Interviewer: The target is a bacterial MmcQ/YjbR family DNA-binding protein: MRRRRRITLAAVRRLALALPEAVERSHFDVPDFRVRNKIFAALPDGDRAVVVKTDPANAEALVSWDGIAFWNEWRGRWLGVRLDRVSLPVLRDLLSDAWRLVAPKKLTAVLRESGPRAPPNKRLKLAARVD

The starting minibinder is: MSEERREELIDLVRDELERELEEIDVDDFEDDDAILDDLYDAAKAIAEDAQDDDEDDDDEFDEDVLETLFDIVAIYYMAVRFRRRRRRRRR

In silico complex, binder last:
């Protein structure tokens, strides 16, 4: 019988560093992930949580949907994400969206698909199933 | 701004942030945004003072450096808050 597994730091790093030109840095022993020196994600609570750049409307929607898995920081500029409460596909989408918010427009054109991505709450519903 | 200058600014801001956060004795987590605003102002003042020494002809402050400093400030504050939250539960 499998329990829900916590997403590992290795998995977070793999997903974040797969994004174009993403690099890992550290200040105060807190790892962060950057593109062109702009931070899109960080690990301020060890292997328990990741914080990702977001916008206030998205932060509010996710926190309302699952206030245990998500919380907002600094008026919704950052979204906190518990690594034991989300799936890998959801985390990947959140990291990609965060990267897109801070990356230069020319670089986002390389990753961009036709039209916007599906809203996170649709993806969360599809990915958040009981095992 | 040169990479060496940028790292010097980050070090200056780090030292000030460590000093300021060591002085927070109470659990004021309900007012996180106000604390972050104050830390932001301190980081900005340090960065502006350092820039005035080197670049008189470029009046525009380097917004990318400021943005990264602000993000470092916020992330470090979150880390301190999580650490103190865990210590409080152990009491």
């Amino acid at each position: 019988m499998r329990r829900r597994r916590r997403i590992t730091l290795a998995a977070v790093r793999r997903l974040a560093l797969a994004l174009p030109e993403a690099v890992e840095r550290s200040h105060f022993d807190v790892p962060d992930f950057r593109v062109r020196n702009k931070i899109f994600a960080a690990l301020p609570d060890g292997d328990r949580a990741v914080v990702v750049k977001t916008d206030p409307a998205n932060a509010e929607a996710l926190v309302s949907w699952d206030g245990i898995a998500f919380w907002n920081e600094w008026r919704g500029r950052w979204l906190g994400v518990r690594l034991d409460r989300v799936s890998l596909p959801v985390l990947r989408d959140l990291l990609s969206d965060a990267w897109r918010l801070v990356a230069p427009k020319k670089l986002t054109a390389v990753l961009r698909e036709s039209g916007p991505r599906a809203p996170p709450n649709k993806r969360l519903k599809l990915a958040a199933r009981v095992d | 701004m040169s990479e060496e200058r940028r790292e010097e600014l980050i070090d200056l801001v780090r030292d000030e942030l460590e000093r300021e956060l060591e002085e927070i004795d109470v659990d004021d987590f309900e007012d996180d945004d106000a604390i972050l605003d104050d830390l932001y102002d301190a980081a900005k003042a340090i960065a502006e003072d350092a820039q005035d020494d080197d670049e008189d002809d470029d009046d525009e402050f380097d917004e990318d450096v400021l943005e990264t400093l602000f993000d470092i400030v916020a992330i470090y504050y979150m880390a301190v808050r999580f650490r103190r939250r865990r210590r409080r539960r152990r009491r």

Designer: All structures and binding outcomes here are computed, not measured.

Interviewer: Binder Tyr40, in helix 3, packs against target Trp74, and Phe82, in helix 4, against target Pro44, Asp45 and Trp71. Is predicted binding preserved in the p.Tyr40Asp + p.Phe82Val mutant?

Designer: No, it's reduced. Asp40 makes no lasting contact, and Val82 reaches only target Asp45. Losing nonpolar cover on Trp74 may matter, though the mutations aren't separated.

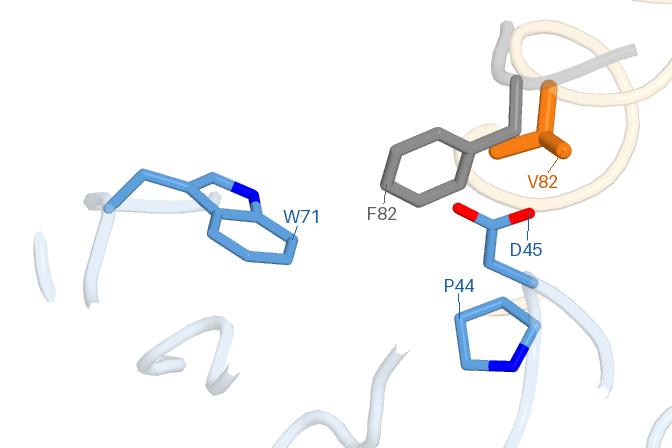
Binder p.Phe82Val beside target Pro44, Asp45 and Trp71, with the old side chain gray, the new one orange and target residues blue. Dashes in these pictures mark polar contacts in a single prediction; some don't hold up in repeat predictions, and the text doesn't count them.

Interviewer: Binder Asp37, in helix 3, pairs with target Arg75, while Ala79, in helix 4, touches target Pro44. Would I regret ordering p.Asp37Trp + p.Ala79Val?

Designer: Probably; predicted binding gets worse. Trp37 finds no partner, and Val79 contacts target Val30 instead. The lost salt bridge is a plausible cost.

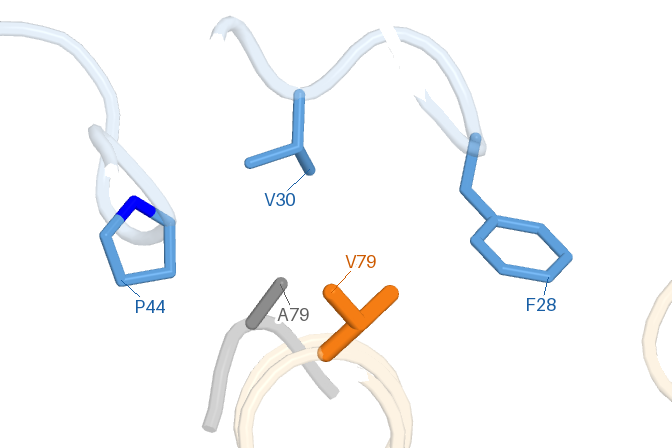
Binder p.Ala79Val with target Phe28, Val30 and Pro44.

Interviewer: In helix 4, binder Ala74 rests against target Trp74. Does p.Ala74Trp + p.Phe82Trp, which also replaces the ring on target Pro44, Asp45 and Trp71, reduce affinity?

Designer: Yes, modelled affinity falls. The binder's new Trp74 reaches target Val51, Glu73, Trp74 and Trp78, but Trp82 loses target Trp71. The binder shifts, suggesting too much bulk.

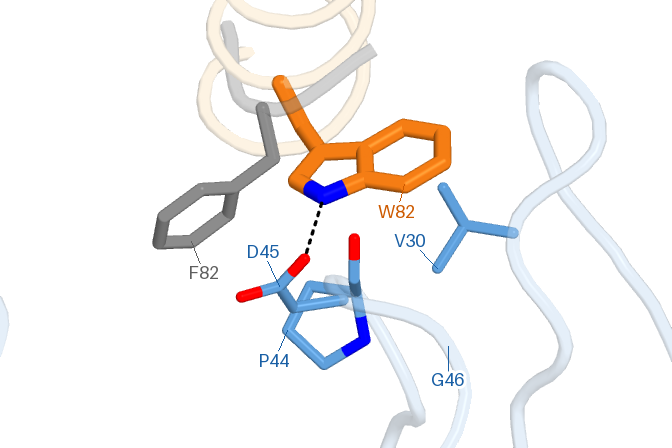
Binder p.Phe82Trp with target Val30, Pro44, Asp45 and Gly46, the old binder superimposed on the new pose.

Interviewer: Further helix 4 contacts include binder Asp71, which pairs with target Lys53 and touches Ile39 and Trp78, and Arg86, which pairs with target Asp45 beside Arg48. Does binding survive p.Asp71Glu + p.Arg86Phe?

Designer: It's predicted to weaken. Glu71 keeps its salt bridge but leaves target Ile39, and Phe86 touches only Arg48. Poorer fit or the lost Asp45 pairing could be responsible.

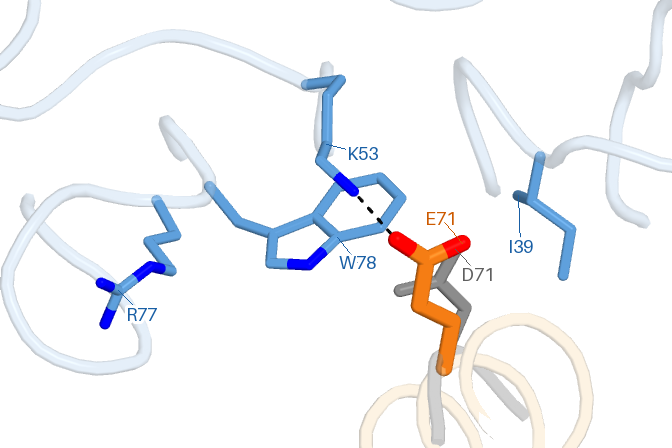
Binder p.Asp71Glu with target Ile39, Lys53, Arg77 and Trp78.

Interviewer: Would I regret p.Asp37Ile + p.Phe82Val, replacing the binder's partners for target Arg75 and the Pro44 patch?

Designer: Probably; computed binding is worse. Ile37 has no stable contact, Val82 only grazes target Asp45, and the binder moves. Both mutants lacking Asp37 suffer, hinting that its charge helps.

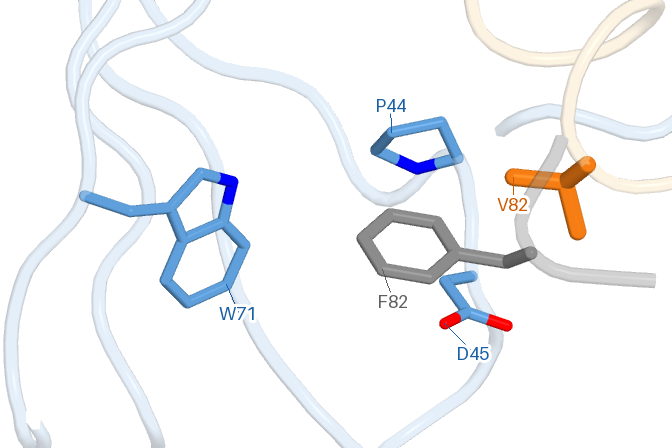
Binder p.Phe82Val with target Pro44, Asp45 and Trp71.

Interviewer: In helix 1, binder Arg14 lies against target Phe28, and Glu20 has no regular contact. Does p.Arg14Lys + p.Glu20Gln lower affinity?

Designer: No, predicted affinity rises, making this the incumbent. Lys14 still lies against Phe28 and Gln20 stays unengaged, so the contacts don't explain the gain.

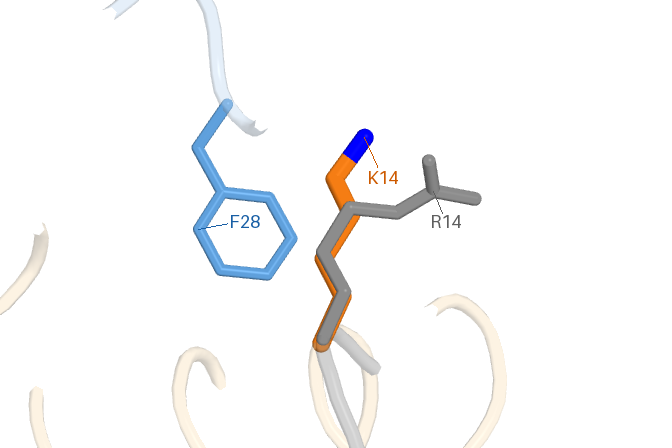
Binder p.Arg14Lys with target Phe28, the old binder overlaid on the new pose.

Interviewer: Binder Ala34, in helix 3, has no target partner, whereas Phe82 still covers the Pro44 patch. Is binding preserved with p.Ala34Glu + p.Phe82Ala?

Designer: Yes, essentially preserved in the prediction, and the incumbent stays. Glu34 makes no lasting contact, and Ala82 touches only target Asp45. The ring seems dispensable here, which casts suspicion on the mutations that accompanied Val82.

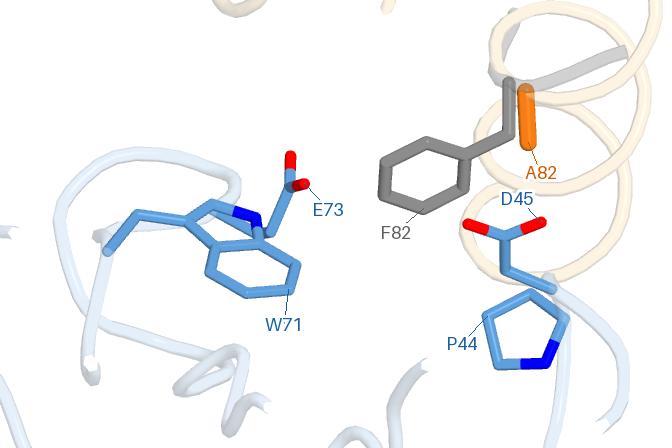
Binder p.Phe82Ala with target Pro44, Asp45, Trp71 and Glu73.

Interviewer: Binder Glu48, in helix 3, is unengaged, while Asp71 pairs with target Lys53. Is p.Glu48Pro + p.Asp71Thr an order I'd regret?

Designer: Probably; modelled binding drops. Thr71 touches target Ile39 and Trp78 but cannot form the salt bridge, and the binder repositions. Proline may also distort its helix.

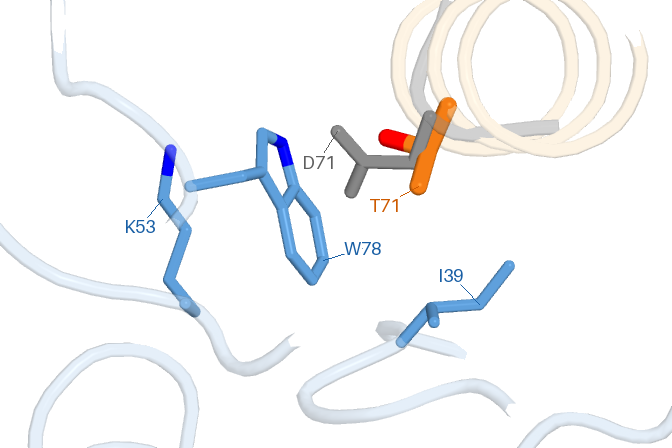
Binder p.Asp71Thr with target Ile39, Lys53 and Trp78.

Interviewer: Binder Tyr40 touches target Trp74, and Ile75, in helix 4, sits among target Val30, Ile39, Ala42 and Trp78. Does p.Tyr40Val + p.Ile75Leu reduce affinity?

Designer: No, it's expected to increase, and this becomes the incumbent. Val40 retains Trp74, while Leu75 keeps all but Val30. Both stay hydrophobic and may fit better, though neither is tested alone.

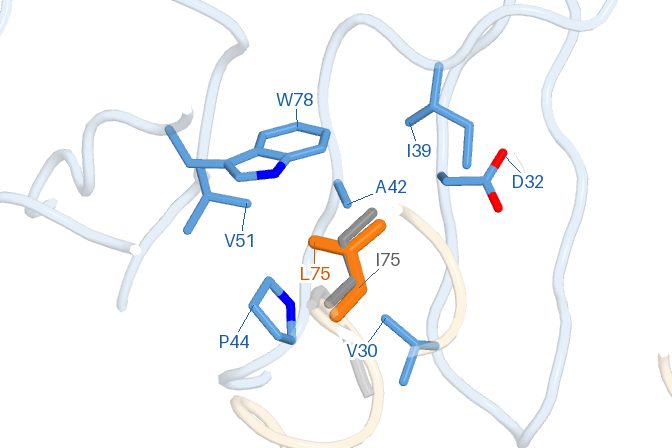
Binder p.Ile75Leu with target Val30, Asp32, Ile39, Ala42, Pro44, Val51 and Trp78.

Interviewer: In helix 4, binder Met78 nestles against target Pro44, Glu73 and Trp78, and Ala79 also touches Pro44. Does binding hold with p.Met78Lys + p.Ala79Phe?

Designer: No, the prediction is far worse, with no reliable placement of the binder. A charge in a largely nonpolar site or an oversized neighbour could be the cause.

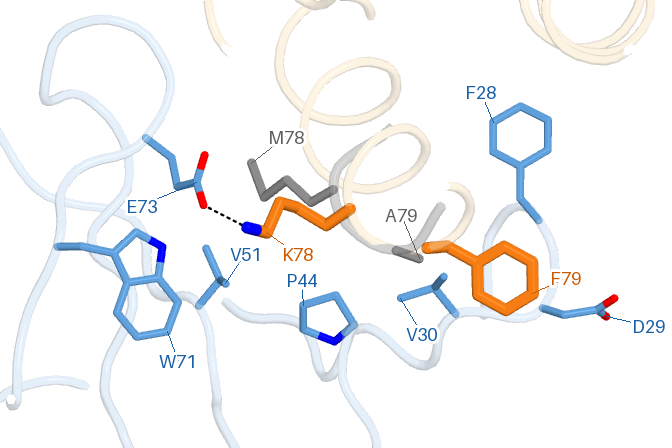
Binder p.Met78Lys + p.Ala79Phe with target Phe28, Asp29, Val30, Pro44, Val51, Trp71 and Glu73.

Interviewer: Would I regret p.Ala34Glu + p.Ala79Lys, changing the binder's unengaged alanine and the one against target Pro44?

Designer: Very likely; predicted binding is much worse. Glu34 remains unengaged. Lys79 trades Pro44 for target Val30 and a hydrogen bond to Phe28's backbone, while binder Glu7 and Ile10 lose target His27 and Phe28, respectively. The responsible mutation is unclear.

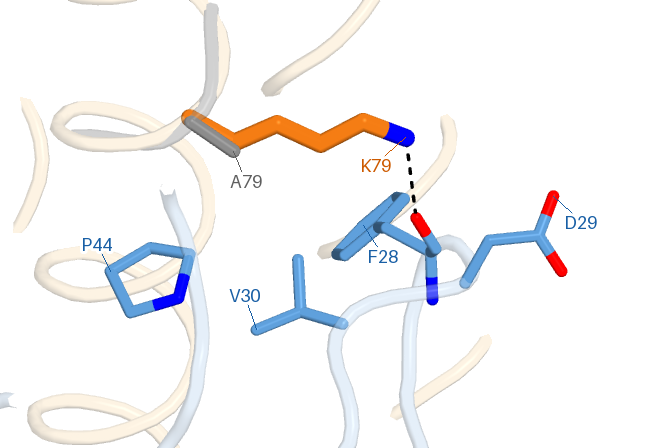
Binder p.Ala79Lys with target Phe28, Asp29, Val30 and Pro44.

Interviewer: Binder Val40 touches target Trp74, and Phe82 the Pro44 patch. Does p.Val40Tyr + p.Phe82Tyr lower affinity?

Designer: Yes, computed affinity falls sharply. Tyr82 hydrogen-bonds to target Trp71 and Glu73, and Tyr40 touches Trp74, but binder Asp33 and Asp37 lose their hydrogen bonds to that tryptophan. The larger residue at 40 may disturb them.

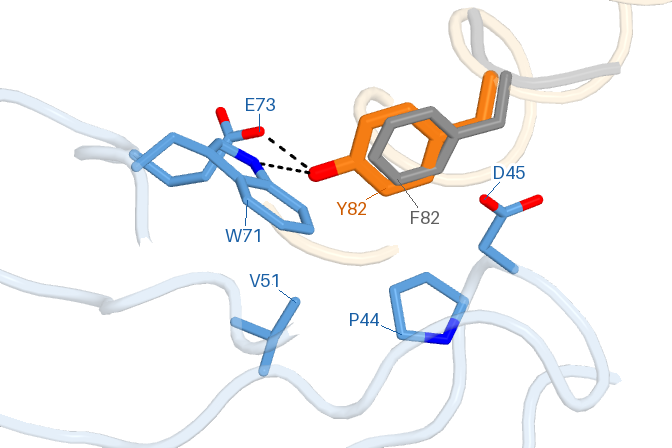
Binder p.Phe82Tyr with target Pro44, Asp45, Val51, Trp71 and Glu73.

Interviewer: Binder Lys14 leans on target Phe28, and Ala79 on Pro44. Is binding preserved with p.Lys14Ile + p.Ala79Met?

Designer: No, it's predicted to be greatly reduced. Ile14 adds target His27 and Met79 adds Val30, but binder Glu7 and Ile10 lose their hold on His27 and Phe28. The new packing may displace better contacts.

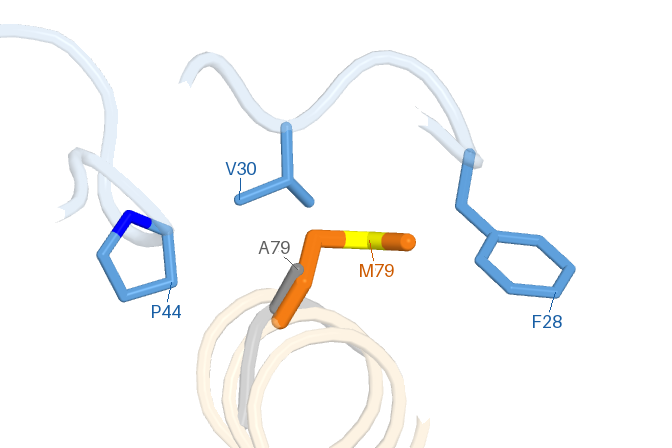
Binder p.Ala79Met with target Phe28, Val30 and Pro44.

Interviewer: Binder Leu36, in helix 3, contacts target Trp74, and Arg86 pairs with target Asp45. Would I regret p.Leu36Phe + p.Arg86Ser?

Designer: Very likely; modelled binding is far worse. Phe36 still meets Trp74, but Ser86 has no partner. Losing the Asp45 salt bridge may hurt, as with Phe86, though ring bulk could contribute.

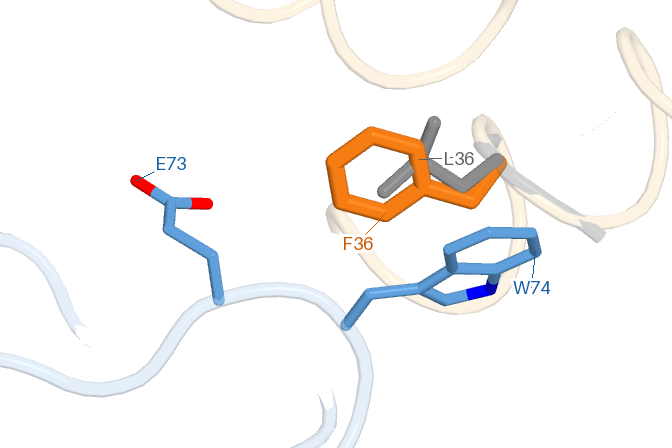
Binder p.Leu36Phe with target Glu73 and Trp74.

Interviewer: Binder Ile72, in helix 4, touches target His27 and Phe28, and Phe82 still covers the Pro44 patch. Does p.Ile72Tyr + p.Phe82His reduce affinity?

Designer: Yes, predicted affinity decreases. Tyr72 adds target Ile39 and a hydrogen bond to Arg34. His82 hydrogen-bonds to target Asp45, but binder Arg86 loses its salt bridge there, perhaps outweighing those gains.

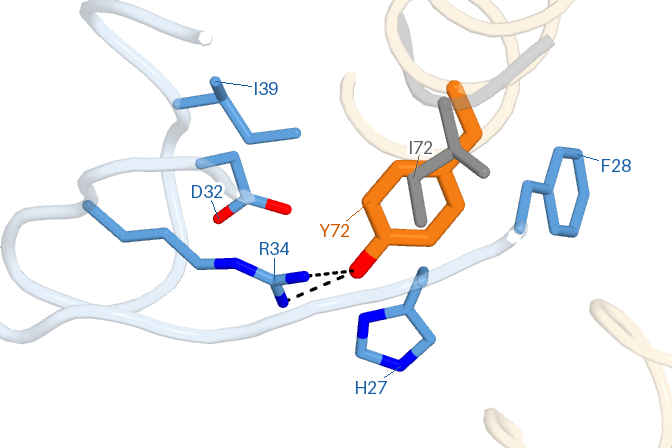
Binder p.Ile72Tyr with target His27, Phe28, Asp32, Arg34 and Ile39.

Interviewer: Binder Arg6, in helix 1, has no lasting contact, and Ala79 touches target Pro44. Is binding preserved with p.Arg6Leu + p.Ala79Lys?

Designer: Preserved and improved in the model, giving a new incumbent. Leu6 just brushes target Arg34 and Asn37. Lys79 hydrogen-bonds to target Phe28's backbone and touches Val30, this time keeping Pro44. Given its poor showing beside Glu34, lysine's value apparently depends on context.

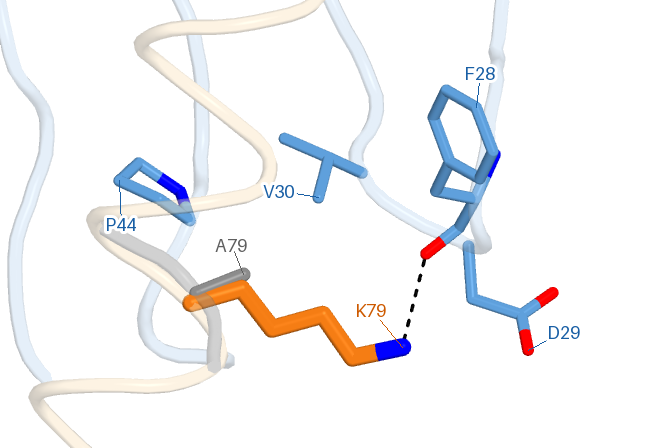
Binder p.Ala79Lys with target Phe28, Asp29, Val30 and Pro44.

Interviewer: Binder Glu3, in helix 1, pairs with target Arg25, and Tyr76, in helix 4, lies against target Phe28. Would I regret p.Glu3Asp + p.Tyr76Ala?

Designer: Very likely; predicted binding gets much worse. Asp3 loses the salt bridge, perhaps being too short. Ala76 still touches Phe28 but offers less surface, and binder Glu7 and Ile10 release target His27.

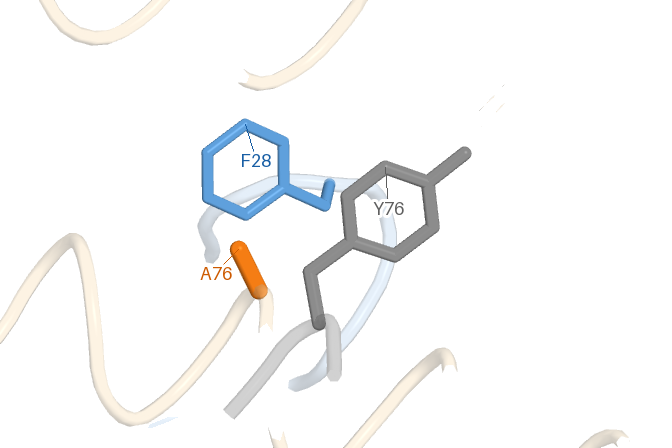
Binder p.Tyr76Ala with target Phe28.

Interviewer: Which design is best overall?

Designer: The incumbent, carrying p.Arg6Leu + p.Arg14Lys + p.Glu20Gln + p.Tyr40Val + p.Ile75Leu + p.Ala79Lys. It has a confidently modelled interface and far better predicted binding than the start: MSEERLEELIDLVKDELERQLEEIDVDDFEDDDAILDDLVDAAKAIAEDAQDDDEDDDDEFDEDVLETLFDIVALYYMKVRFRRRRRRRRR

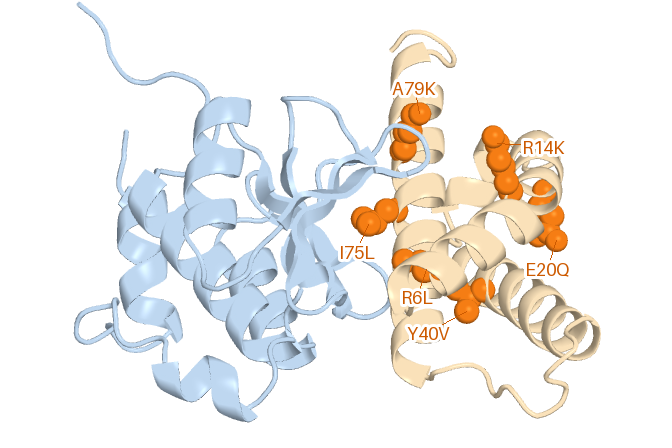
The final complex, with the target pale blue, the binder pale orange and side chains that differ from the start as orange spheres.

Interviewer: What does this target want from a binder?

Designer: The predictions favor moderately sized hydrophobic side chains ringed by salt bridges. Binder Leu75 and Met78 cover the patch around target Trp78, while Leu36, Val40 and Ala74 meet target Trp74. Binder Ile10, Lys14, Ile72 and Tyr76 gather around target Phe28, with Glu7 hydrogen-bonding to His27. Lys79 can reach Phe28's backbone, depending on its context.

They also favor keeping binder acids at 3, 37 and 71, opposite target Arg25, Arg75 and Lys53, and arginine at 86, opposite target Asp45. Position 82 can tolerate alanine.

Because mutations come in pairs, the warnings are tentative: avoid breaking those salt bridges, putting charges at 40 or 78, or crowding target Trp74 with aromatic rings. Extra contacts alone don't ensure better predicted binding.